The target was a LuxR family transcriptional regulator from Bacteroidota.

Target sequence: MMKTKKEIKDEYKLKKFPIGVFQIRNTINNKVFIDSSIDLDSIWNRHRFQLNFGIHTNKNLQKEWKQFGEENFVYEILSTLKQDTETAKRVNYDKEAKELALMIIEDIQPYGENGYM

Starting minibinder sequence: MPRRSRSEEERRRELEREIAKVLARFIMRKLDEYIEEKGLGHLGEKGLMKLALGAQGAFIDEDDPIADDVDEELEEYVKRKAEELRRRR

Backbone model:
Amino acid sequence: MMKTKKEIKDEYKLKKFPIGVFQIRNTINNKVFIDSSIDLDSIWNRHRFQLNFGIHTNKNLQKEWKQFGEENFVYEILSTLKQDTETAKRVNYDKEAKELALMIIEDIQPYGENGYM
Amino acid sequence: MPRRSRSEEERRRELEREIAKVLARFIMRKLDEYIEEKGLGHLGEKGLMKLALGAQGAFIDEDDPIADDVDEELEEYVKRKAEELRRRR
Repeated sequence: MMKTKKEIKDEYKLKKFPIGVFQIRNTINNKVFIDSSIDLDSIWNRHRFQLNFGIHTNKNLQKEWKQFGEENFVYEILSTLKQDTETAKRVNYDKEAKELALMIIEDIQPYGENGYM
Repeated sequence: MPRRSRSEEERRRELEREIAKVLARFIMRKLDEYIEEKGLGHLGEKGLMKLALGAQGAFIDEDDPIADDVDEELEEYVKRKAEELRRRR
């Protein structure tokens, strides 16, 4: 039986993406860029493409990406928010992940010599 | 493909402990709001611990590497919160 276009879309919509907070870290100087994502599996590729094409919105990260080269940066997940079906109906995970990211940024202080923010 | 060095492993473990403290504070904020909203100021330490573990389970998978560190922080919170609530009576 061939799958309909709607069935294909519904299967994709049932897919859960990990949600939470990540950092991109320069392994030479340990400076970090910290942000949240509703899809921790895809956000690294998006950042890498933007940085390689020279169109990243964070100017400090873009500059050091060019200076140090991609091979000296790592992607690290800092926290993943649990998702269950019943909680997902009542929880705005984008909002919660952003709030958690702000609290992590407040703790880590990724400014100046410590980061790109 | 080179593996993470011992220095990188130590850095990561220290970072995990730091993140666990922040995540615990995030959960504590949610707990404080819930206790006020539901009028649960009568709970003692045992009741608060059940509530805290439930809140942790809503946000953290049990196999998350930081889960034990978060548990430690929440245990300290429960003791402080129980004392706070007792004084308010």

Nothing here was measured: every structure and every effect on binding was a computed prediction.

## Candidate 1: D61N

Once D61N was in place, the binder was predicted to bind about as before. The edit removed a negative charge from a binder loop, but neither version had a reliable pose on the target. The starting design remained the reference, the best design so far and the base for the next edit.

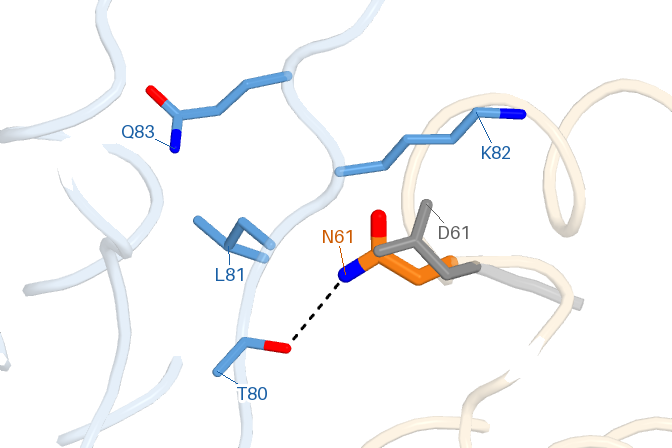
D61N, with the old side chain in gray, the new one in orange, and target T80, L81, K82 and Q83 in blue. Throughout, dashed lines are the polar contacts of just the one model drawn; the text counts only contacts that most of the models share.

## Candidate 2: R12E

R12E versus the reference, on predicted binding: advantage to the reference. The edit reversed a charge in the binder's first helix. With no trustworthy pose, contacts could not explain the loss, and arginine stayed.

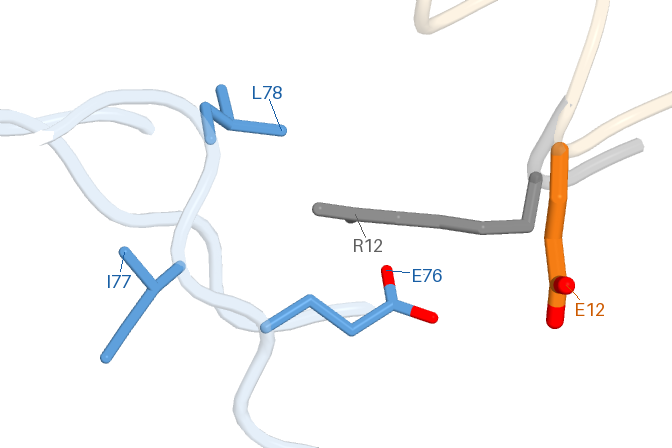
R12E beside target E76, I77 and L78.

## Candidate 3: K30G

So here was the deal with K30G: it was predicted to bind worse, and was dropped. Glycine may have loosened the first helix, but the binder's placement was uncertain both before and after.

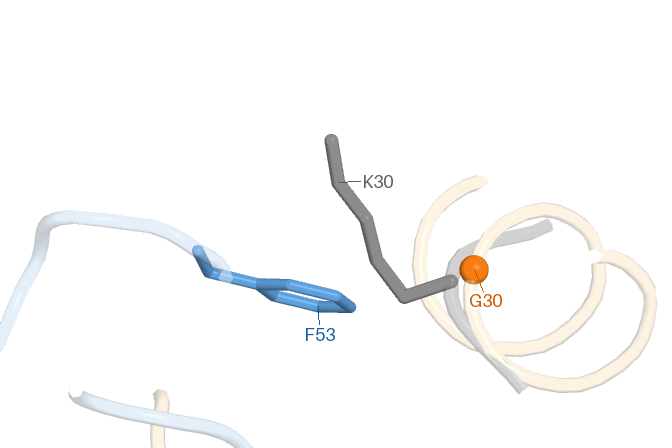
K30G near target F53, with the old binder laid onto the new pose.

## Candidate 4: D63G

In the modelled complex, D63G bound less favorably than the reference. Again there was no settled pose to tell us why, and the binder's loop kept its aspartate.

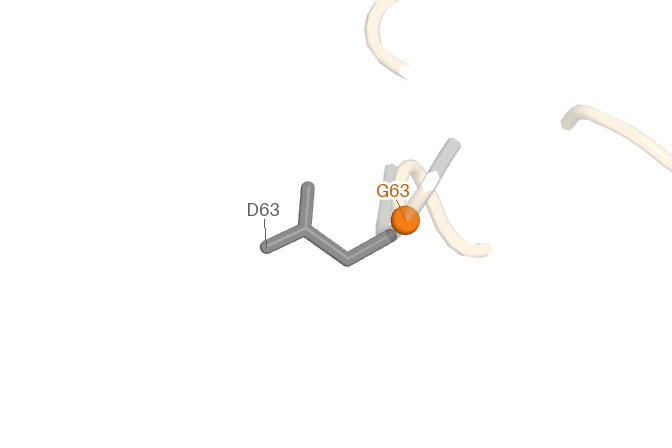
D63G, with no target residue close enough to draw.

## Candidate 5: A58V

Predicted binding under A58V was greatly improved. The binder now had a well-defined pose, with V58, in its second helix, grazing target K82, T87 and V91. The larger hydrophobic side chain may have helped seat that helix, though such light contacts hardly explained the size of the gain. This became the reference.

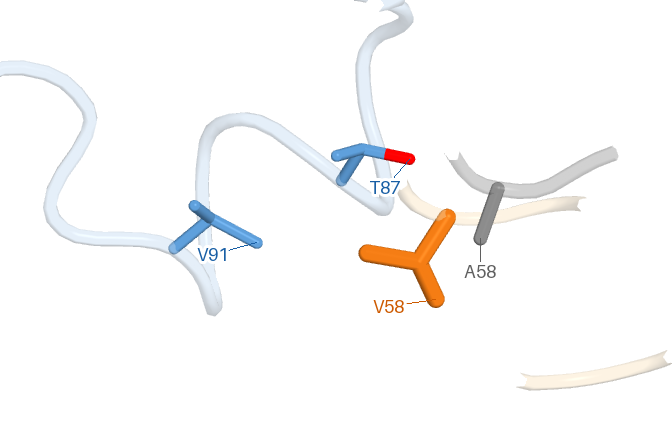
A58V beside target T87 and V91.

## Candidate 6: R25G

The binder bearing R25G was expected to stick worse than the reference. Binder R25 had only brushed target M103 and D107, yet with glycine the whole pose became uncertain. As at position 30, glycine may have weakened the first helix. Arginine stayed.

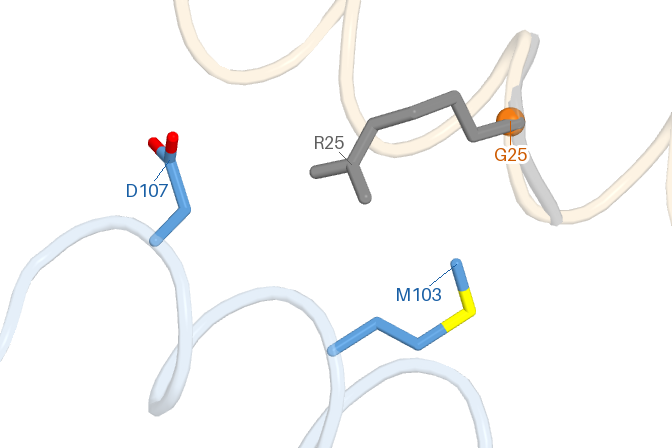
Binder edit R25G beside target M103 and D107.

## Candidate 7: F59Y

Once F59Y was made, the binder was predicted to bind more tightly. In the second helix, F59 had rested against target L81 and E96, with a backbone-to-backbone hydrogen bond to target K82. Tyrosine kept that bond and the E96 contact, but not the packing on L81. Its hydroxyl may have suited this partly polar spot, although no new hydrogen bond appeared. The reference now carried A58V and F59Y.

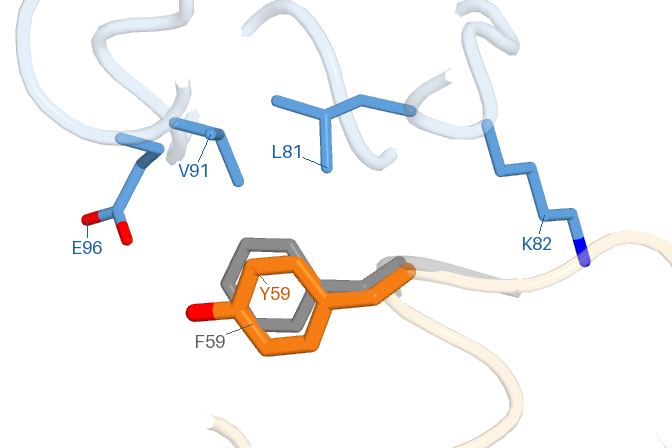
F59Y among target L81, K82, V91 and E96.

## Candidate 8: I60V

I60V versus the reference, on computed binding: a tie. Both side chains merely skimmed target K82 from a binder loop, so the missing carbon apparently mattered little. The reference kept isoleucine.

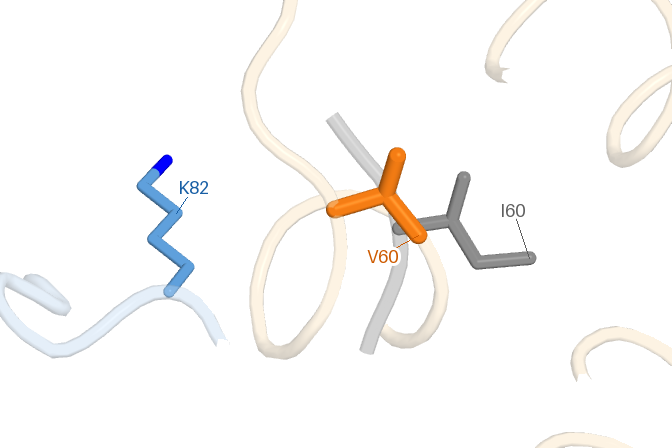
I60V beside target K82.

## Candidate 9: P2S

Here was the story with P2S: it was predicted to bind about the same. Neither proline nor serine made lasting contact with the target from the binder's N-terminal loop, and the edit was not kept.

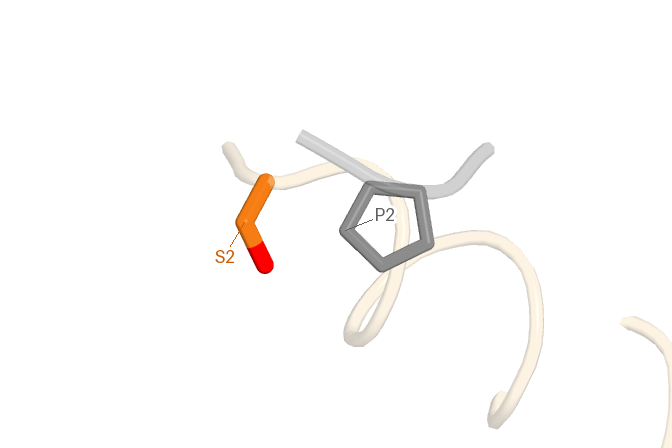
P2S, with the old binder laid onto the new pose and no target residue nearby.

## Candidate 10: R4S

In the computed complex, R4S bound about as favorably as the reference. This loop position had no steady target partner with either residue, which probably made its charge dispensable. The reference stood.

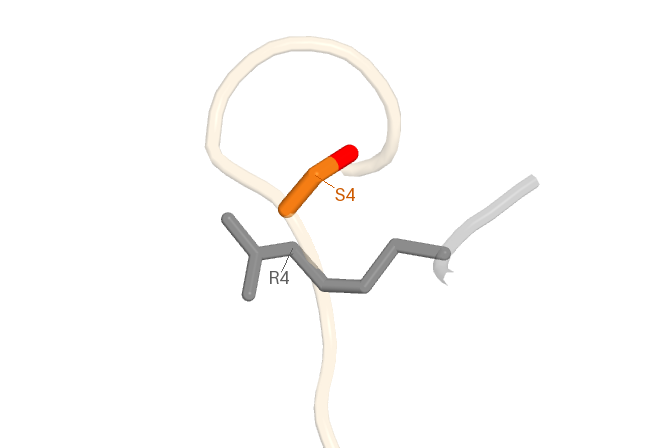
R4S, with the old binder superimposed on the new pose and no target residue in range.

## Candidate 11: Y59M

Predicted binding under Y59M was severely impaired. Methionine preserved the backbone hydrogen bond with target K82 but gave up the packing against target E96, and binder D61 no longer leaned on K82. A flexible chain apparently could not stand in for a flat aromatic ring, so tyrosine stayed.

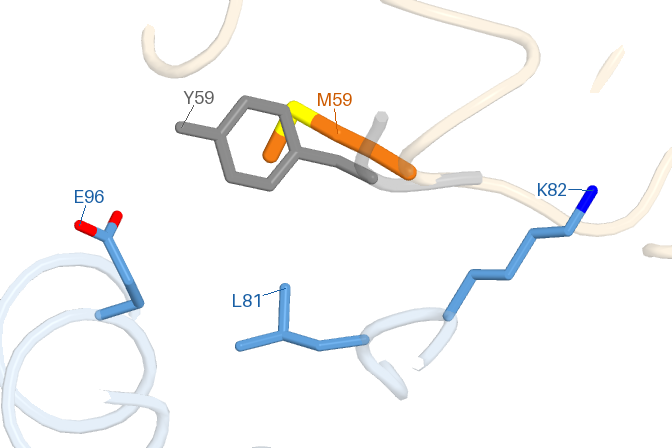
Y59M beside target L81, K82 and E96.

## Candidate 12: F26Y, Y59F and I60L

The binder bearing F26Y, Y59F and I60L was predicted to stick far worse than the reference, and its pose became unreliable. Binder F26 had nestled against target E96, E99, L100 and M103, where an added hydroxyl might have been hard to bury. Y59F alone would simply have restored candidate 5, which had a defined pose, so the other edits were implicated, though neither was isolated. All were discarded.

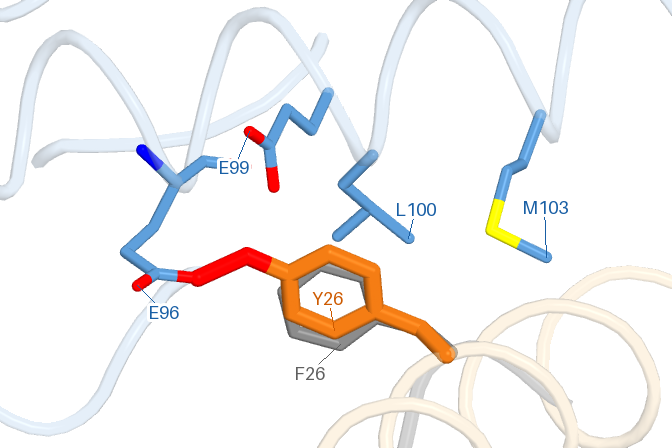
F26Y among target E96, E99, L100 and M103.

## Candidate 13: V22L, F26M and K30Y

Once V22L, F26M and K30Y went in, the binder was predicted to bind far more loosely. In the reference, binder V22 had fitted against target M103, I104 and D107, binder F26 had covered the neighboring patch, and binder K30 had formed salt bridges with target E96 and E99. The variant had no dependable pose. Altered packing, lost charge or both could have been responsible, and nothing was carried forward.

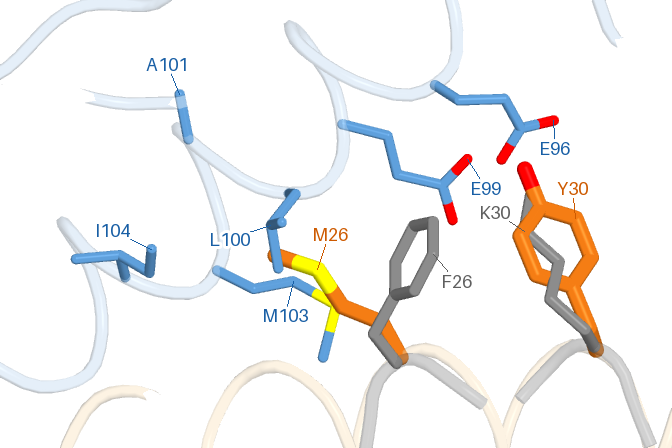
K30Y and F26M near target E96, E99, L100 and M103, with the variant laid onto the earlier pose.

## Candidate 14: L15W

L15W versus the reference, on predicted binding: a large advantage to the reference. Binder L15 had sat against target L78, and tryptophan reached target I108 as well. But salt bridges vanished elsewhere, between binder E8 and target R25, and between binder R25 and target D107. The bulky ring may have nudged the first helix out of position. Leucine stayed.

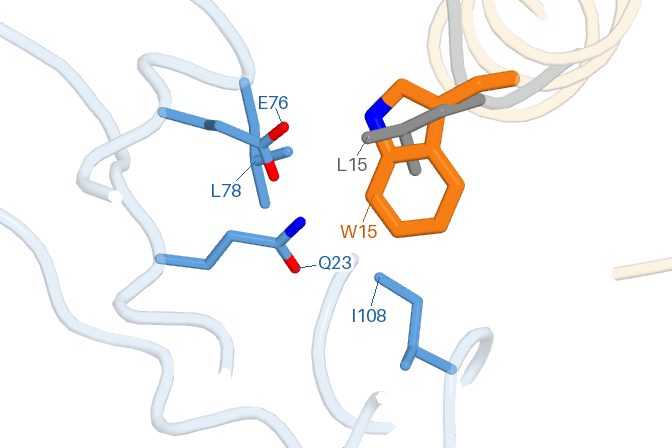
L15W among target Q23, E76, L78 and I108.

## Candidate 15: V58K, Y59N and D61Q

So here was the deal with V58K, Y59N and D61Q: together they were predicted to bind far worse, and were dropped. All three original binder residues had touched target K82, and now no clear pose remained. Losing the ring at 59 or bringing a positive charge near that lysine could have hurt, but this candidate could not separate the effects.

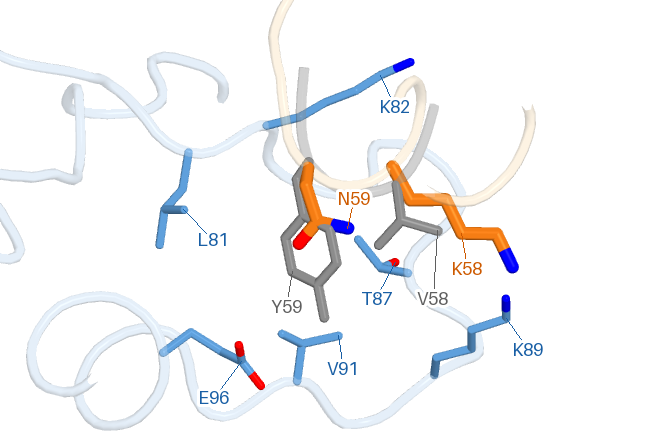
Y59N and V58K among target L81, K82, T87, K89, V91 and E96.

## Candidate 16: Y59D

In the modelled complex, Y59D bound far less favorably than the reference, and could no longer be placed with confidence. Aspartate removed the ring that had lain against target E96 and offered a like charge instead, which plausibly added repulsion to the lost packing. Tyrosine was retained.

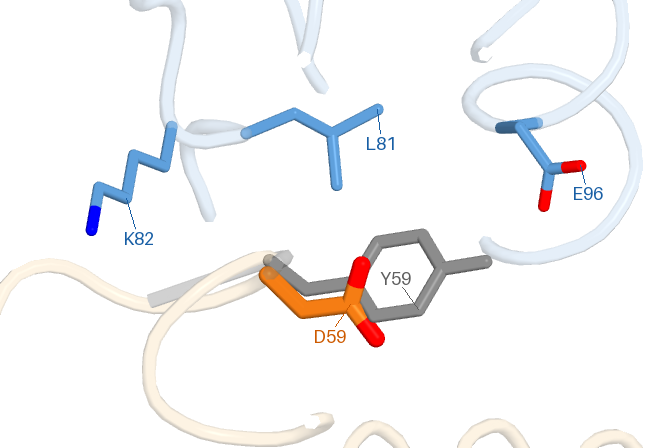
Y59D near target L81, K82 and E96, with the variant laid onto the earlier pose.

## Candidate 17: K46E, A55L and G57D

Predicted binding under K46E, A55L and G57D, all in the second helix, was greatly improved. Binder G57 had hydrogen-bonded through its backbone to target K82; aspartate kept that bond and added a salt bridge to the same lysine. Binder positions 46 and 55 made no persistent target contact before or after, and binder R25 lost its salt bridge with target D107. The new charge pair was a plausible contributor, but no edit was tested alone. All three entered the reference.

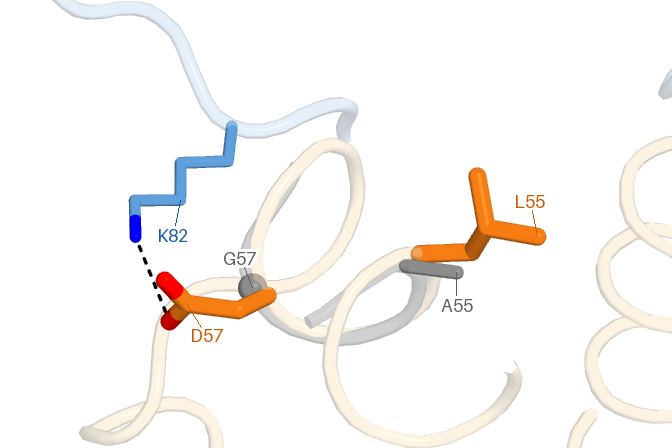
G57D and A55L with target K82.

## What this target wanted from a binder

Candidate 17 was the best design overall, predicted to bind far better than the start. It carried K46E, A55L, G57D, A58V and F59Y.

Final sequence: MPRRSRSEEERRRELEREIAKVLARFIMRKLDEYIEEKGLGHLGEEGLMKLALGLQDVYIDEDDPIADDVDEELEEYVKRKAEELRRRR

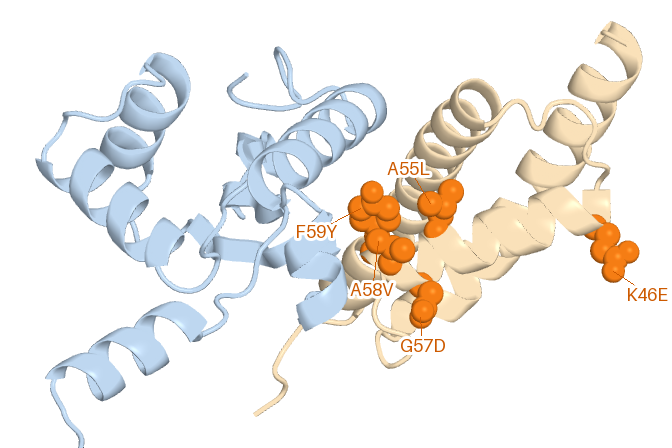
The final complex, with the target pale blue, the binder pale orange, and side chains that differ from the start as orange spheres.

So what should we take home? The predictions favored a hydrophobic stripe along the binder's first helix: L15 on target L78, and I19, V22, L23 and F26 on the target helix bearing L100, M103 and I104. Charges flanked that stripe, with binder E8 pairing with target R25, binder R29 with target E99, and binder K30 with target E96 and E99. Binder R12 hydrogen-bonded to the backbone of target I77. Several of these positions were never edited alone, so their roles rested mainly on the modelled structure.

Around target K82, the predictions favored backbone hydrogen bonds from binder positions 57 and 59, valine over alanine at 58, and an aromatic ring at 59, preferably tyrosine. The best combination also put an acidic side chain at 57.

They disfavored glycine at binder positions 25, 30 and 63, charge reversal at 12, tryptophan at 15, methionine or aspartate at 59, and both combinations that replaced F26.